Reading a nanobody interface through its mutations

The target is an ABM domain-containing protein from Actinomycetes, possibly just one domain of it: MSEVIVVATISPKPGEEQAVRDAVLAAIPEVHGEPGCGKYALHEATGDSTDLVMIERWESFEALATHGGAPALTELGKKIRPLLAGPLDVKTFSPVPAGDANKGAI

The starting nanobody, numbered sequentially like the target, is: EVQLQASGGGLVQPGGSLRLSCAASGITLSGATISWYRQAPGKQREVVATIVAAFFIWYQDSVEGRFTISRDMAKNTVYLQMNSLKPEDTAVYFCNAKDWRSTSPNYWGQGTQVTVSS

The site spans a helical face of the target (including F61, G68, T74 and R81), a loop from L84 to L88, and the strand that follows, including D89, V90 and T92. The nanobody's CDR2 lies against the helices and loop, while CDR3 reaches F61 and the strand. Every structure and binding effect here is predicted by computation, not measured in a laboratory.

Each design mutates the running best, initially the starting nanobody, and is compared with it. Mutated positions always belong to the binder.

Problem 1. What do W58→V and D99→F do together? W58 in CDR2 lies along target L84 to P87 and hydrogen-bonds to the L84 backbone. D99 in CDR3 only grazes target F61.

Solution. The design ranks far worse, with no reliable model of the complex. Valine lacks tryptophan's broad ring and NH donor, a plausible cause, though D99→F may share the blame.

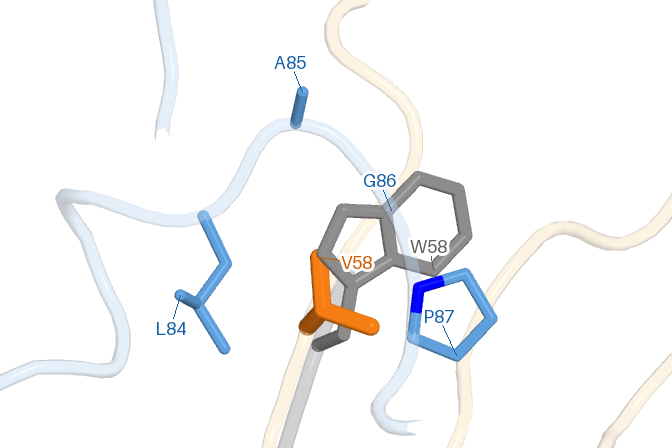
W58→V overlaid on the earlier pose beside target L84 to P87, with the old side chain gray, the new one orange and target residues blue. In every panel, a dashed line is a polar contact in that particular model; the discussion ignores those that don't recur across predictions.

Problem 2. How does W58→M fare alone, against the same target loop?

Solution. Predicted affinity decreases sharply, and the binder's placement is uncertain. Methionine is long and hydrophobic, but neither flat nor a side-chain hydrogen-bond donor, so greasy bulk appears insufficient here.

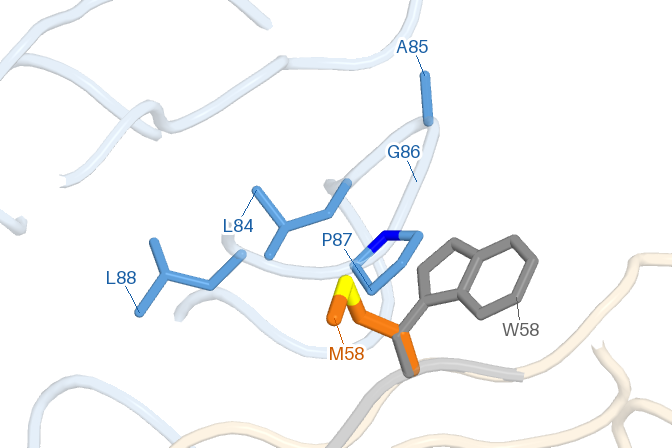
W58→M overlaid on the earlier pose, with target L84 to L88.

Problem 3. What follows from F56→Y with I57→N in CDR2? F56 sits among target L73, L76, G77, I80 and L88, while I57 leans on target R81.

Solution. The ranking is essentially unchanged, so the starting nanobody stays the running best. Y56 keeps target G77 and L88, and N57 hardly reaches R81. The retained aromatic ring may be enough, although the two mutations could also offset each other.

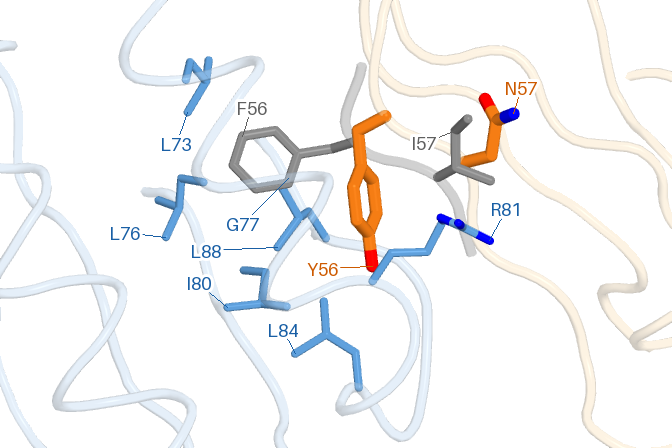
F56→Y and I57→N, with target L73, G77, I80, R81 and L88.

Problem 4. G31 in CDR1 just brushes target F61, and S104 in CDR3 has no lasting partner. What happens with G31→E and S104→N?

Solution. This design ranks better and becomes the running best, carrying both mutations forward. E31 only skims target F61 and A65, and N104 still finds no consistent partner. The contacts neither explain the gain nor show which mutation supplies it.

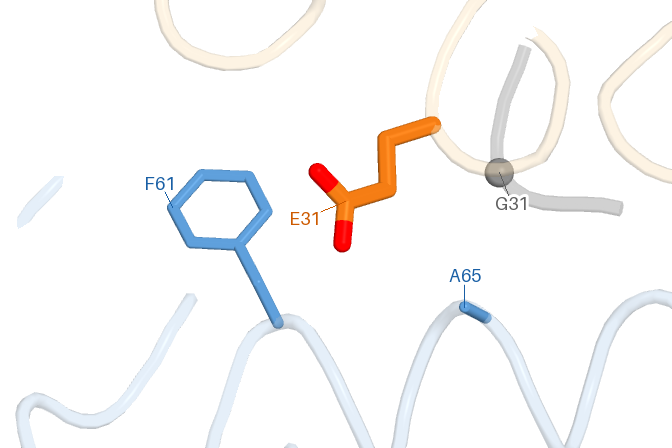
G31→E beside target F61 and A65.

Problem 5. What is the effect of F55→I with I57→A? F55 in CDR2 covers target G68, G69, L73 and T74, and I57 rests against target R81.

Solution. The pair ranks far lower. I55 retains only G69 and T74, A57 scarcely reaches R81, and binder V52 loses target L88. Binder A53 gains target G68 and binder E64 forms a salt bridge with R81, evidently too little compensation. Branched isoleucine may fit the helix poorly, or the shortened residue 57 may be responsible.

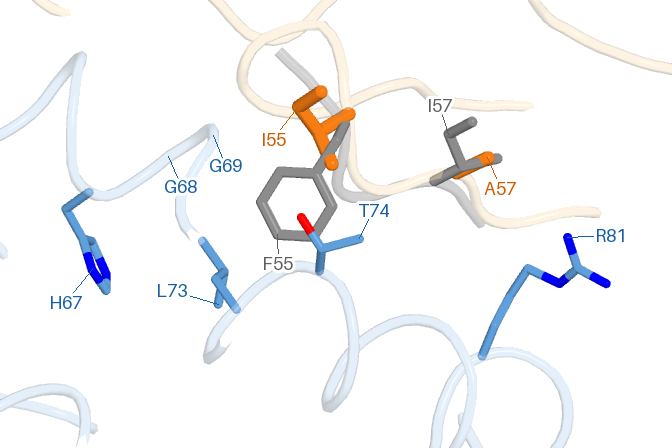
F55→I and I57→A, with target G68, G69, L73, T74 and R81.

Problem 6. In the running best, F56 nestles among target L73, G77, I80 and L88. How does F56→H compare?

Solution. Predicted affinity holds about level, and the mutation is not kept. H56 touches only target L88. Binder F55 gains L88 and W100 gains target F61, while binder V52, F55 and Y59 lose target L88, G69 and R81, respectively. As with tyrosine, a more polar ring seems acceptable, perhaps because its neighbors adjust.

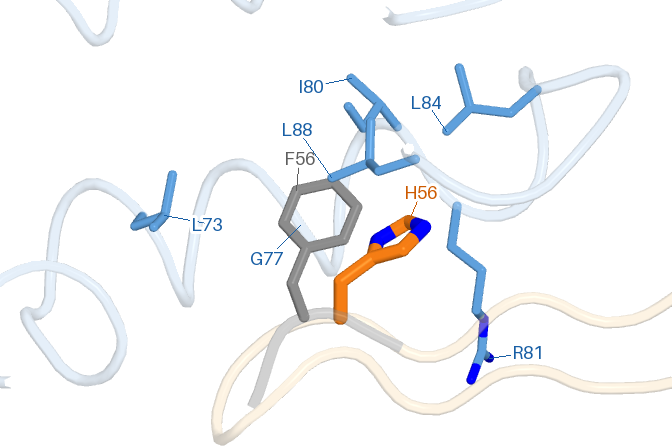
F56→H, with target L73, G77, I80 and L88.

Problem 7. What about F56→D with K98→S? F56 occupies that same hydrophobic patch, and K98 in CDR3 forms a salt bridge with target D89.

Solution. The design ranks far worse and yields no trustworthy arrangement. Aspartate would put a charge among nonpolar side chains, and serine cannot make the salt bridge. Either change, or both, could account for the drop.

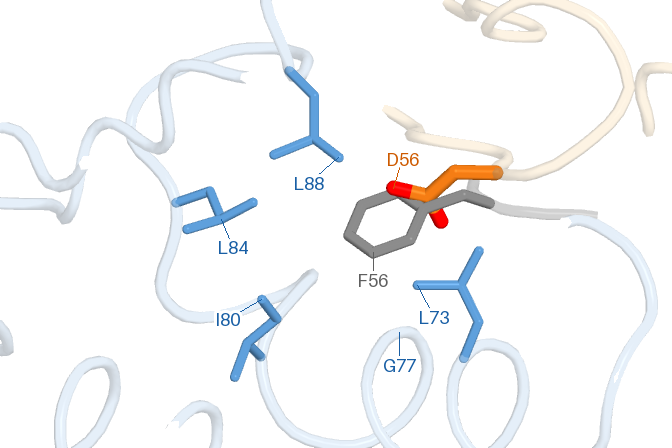
F56→D, with target L73, G77, I80, L84 and L88.

Problem 8. W58 in the running best covers the target loop and hydrogen-bonds to the backbone at L84 and G86. What does W58→Y do?

Solution. It ranks much lower, and the complex cannot be modelled with confidence. Tyrosine is aromatic and can donate a hydrogen bond, but its ring is smaller and its donor points elsewhere. The loop probably needs the particular geometry of tryptophan.

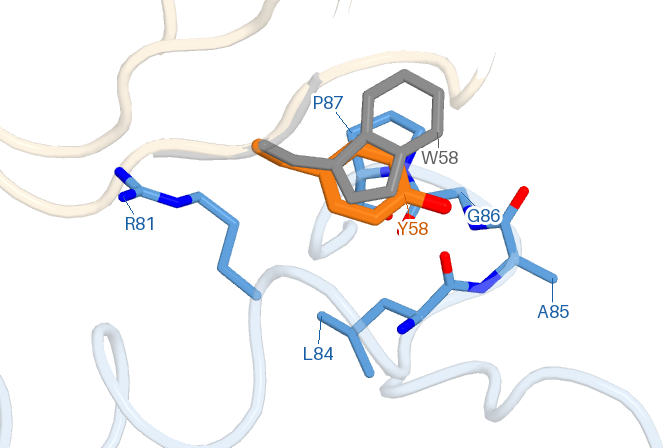
W58→Y overlaid on the earlier pose, with target R81 and L84 to P87.

Problem 9. A53 in CDR2 has no consistent partner in the running best, while W58 holds the target loop. How do A53→L and W58→I fare?

Solution. Predicted affinity decreases steeply, again without a dependable binding position. The effect of L53 cannot be separated out, but the result matches the other replacements of W58, all of which remove its double ring.

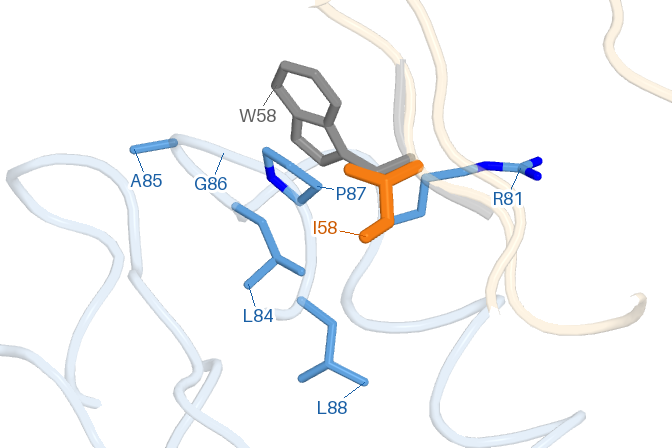
W58→I overlaid on the earlier pose, with target R81 and L84 to L88.

Problem 10. F55 spreads over target G68, G69, L73 and T74. What comes of F55→N?

Solution. The design ranks far better and is the new running best. N55 touches only target T74, and binder A53 now meets target G68. A small polar amide may suit the threonine and exposed helix backbone better than phenylalanine or isoleucine does. The A53 contact also appeared in design 5, so it is unlikely to be the whole explanation.

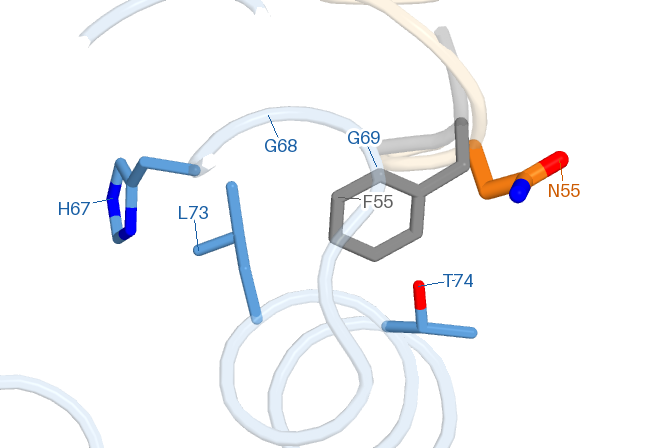
F55→N, with target G68, G69, L73 and T74.

Problem 11. T33 in CDR1 makes only glancing contact with target V90. What does T33→L change?

Solution. The design ranks lower. L33 merely brushes target L88, and binder V52 loses its hold on that residue. Leucine may disturb the neighboring CDR2 without adding useful contact of its own.

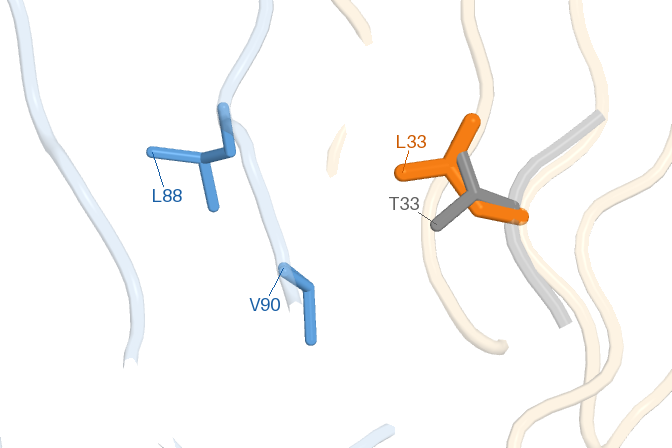
T33→L beside target L88 and V90.

Problem 12. With T33 at the edge of target V90 and I57 against target R81, what do T33→F and I57→E do?

Solution. Predicted affinity decreases despite several new contacts. F33 settles against V90, and binder E57 and E64 both form salt bridges with R81. However, binder V52 loses target L88, and binder W100 trades target V90 and T92 for A65. The large ring may displace its neighbors, though E57 could also contribute to the loss.

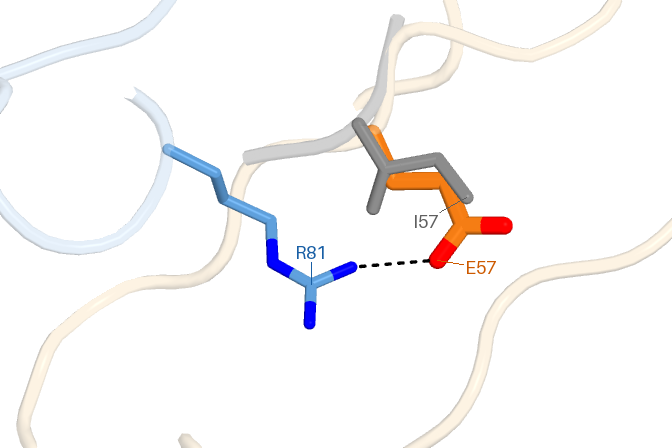
I57→E beside target R81.

Problem 13. At those same positions, near target V90 and R81, what is the result of T33→V with I57→A?

Solution. This pair ranks far worse. V33 has no stable target contact, A57 nearly loses R81, and binder V52 again leaves target L88. Valine is about threonine's size, so bulk cannot explain every result at 33. The threonine hydroxyl may help organize the binder's loops, though A57 clouds that inference.

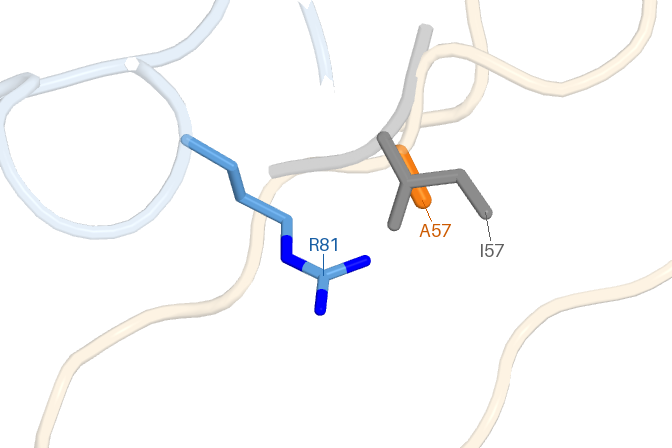
I57→A beside target R81.

Problem 14. K98 pairs with the negative charge of target D89. How does K98→Q compare?

Solution. The ranking hardly moves, and the running best keeps lysine. Q98 hydrogen-bonds to the backbone of target V90, and binder W58 gains a hydrogen bond to the backbone of target G86. The salt bridge appears dispensable when a long polar side chain can still reach the strand.

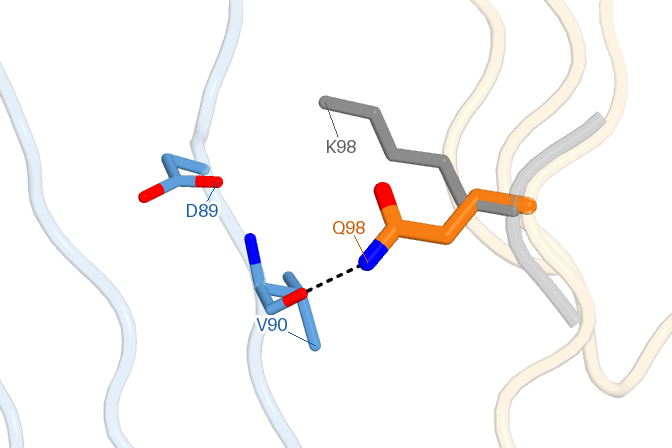
K98→Q beside target D89 and V90.

Problem 15. S30 in CDR1 grazes target A65. W100 in CDR3 contacts target L64, V90 and T92, and its backbone hydrogen-bonds to T92. What do S30→R and W100→L do?

Solution. The design ranks about level and is not carried forward. R30 finds no regular partner. L100 contacts target F61 and V90 and keeps the backbone bond, while binder E31 closes on F61. A smaller hydrophobic side chain seems able to serve here.

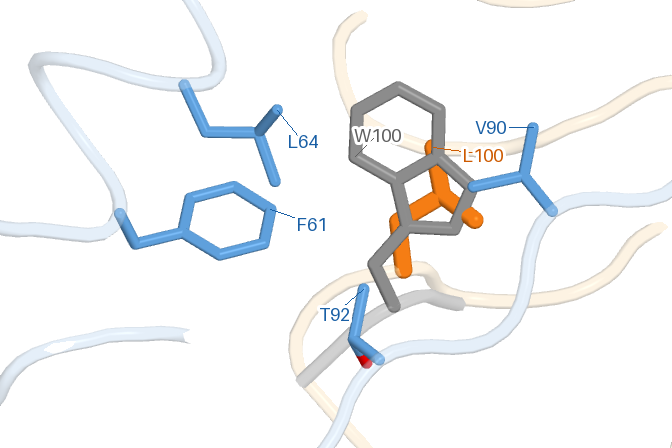
W100→L, with target F61, L64, V90 and T92.

Problem 16. I57 lies against target R81. What does I57→A do by itself?

Solution. It ranks worse. A57 makes only slight contact with R81, and although binder E64 gains a salt bridge there, binder R101 loses one with target E62. A side chain beyond alanine's methyl seems useful, and its absence probably contributed to the larger drops in designs 5 and 13.

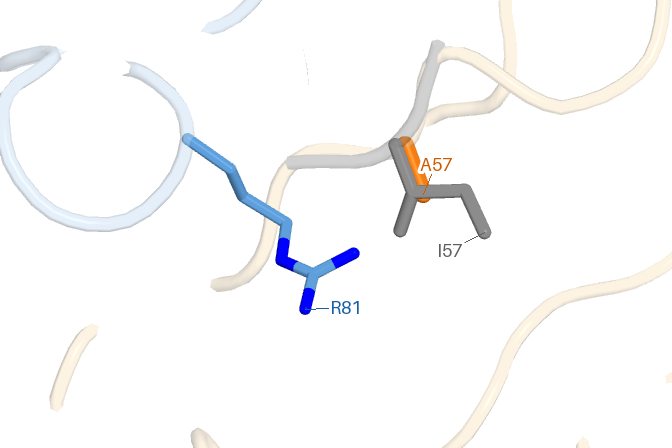
I57→A next to target R81.

Problem 17. W100 meets target L64, V90 and T92, while N106 in CDR3 has no persistent target contact. What follows from W100→L with N106→Q?

Solution. Predicted affinity increases, and both mutations join the running best. L100 contacts target F61, V90 and T92 and preserves the backbone bond, while Q106 remains unengaged. Binder E31 gains target F61, binder N104 gains target K91, and binder A54 forms a backbone-to-backbone hydrogen bond with target G68. Leucine may let the loops settle closer, but it gave no gain alongside S30→R, so it cannot take sole credit.

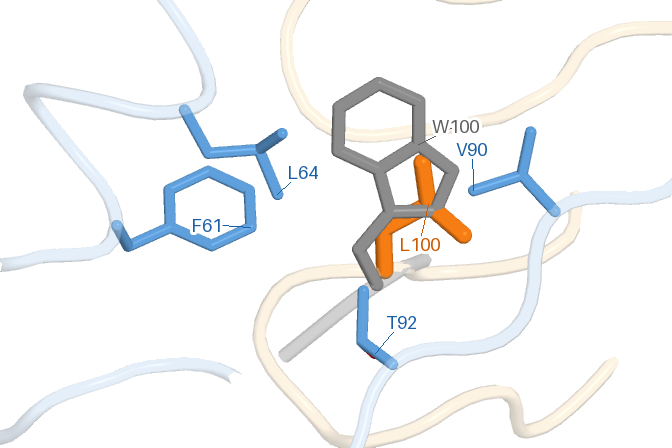
W100→L among target F61, L64, V90 and T92.

Design 17 is the best overall and ranks far higher than the start. It carries G31→E, F55→N, W100→L, S104→N and N106→Q. In its confidently predicted interface, binder N55 hydrogen-bonds to target T74, and binder N104 to target T92.

Its sequence is: EVQLQASGGGLVQPGGSLRLSCAASGITLSEATISWYRQAPGKQREVVATIVAANFIWYQDSVEGRFTISRDMAKNTVYLQMNSLKPEDTAVYFCNAKDLRSTNPQYWGQGTQVTVSS

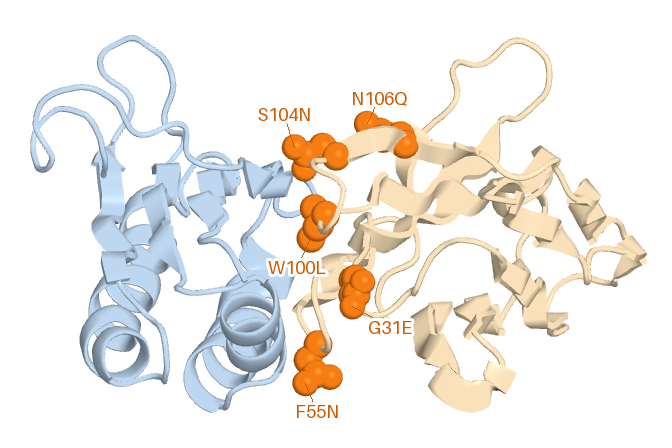
The final complex, with the target pale blue, the binder pale orange and side chains that differ from the start as orange spheres.

For this target, the predictions favor tryptophan at binder position 58 above all, covering the target's L84 to P87 loop and bonding to its backbone. They favor a small polar asparagine at 55 beside target T74, and an aromatic ring at 56 in the patch around target L88. Position 57 does well with isoleucine against target R81, and 33 is best left as threonine. Along the target strand, they favor a long polar residue at 98, charged or neutral, and a hydrophobic one at 100 that preserves the backbone bond to T92. E31, N104 and Q106 accompany gains, but their individual worth is unresolved.

The predictions argue against replacing W58, trimming 57 to alanine, or putting a hydrophobic residue at 33, and less certainly against aspartate at 56 or serine at 98, which were tried only together. Extra contacts or salt bridges do not by themselves make a design rank higher.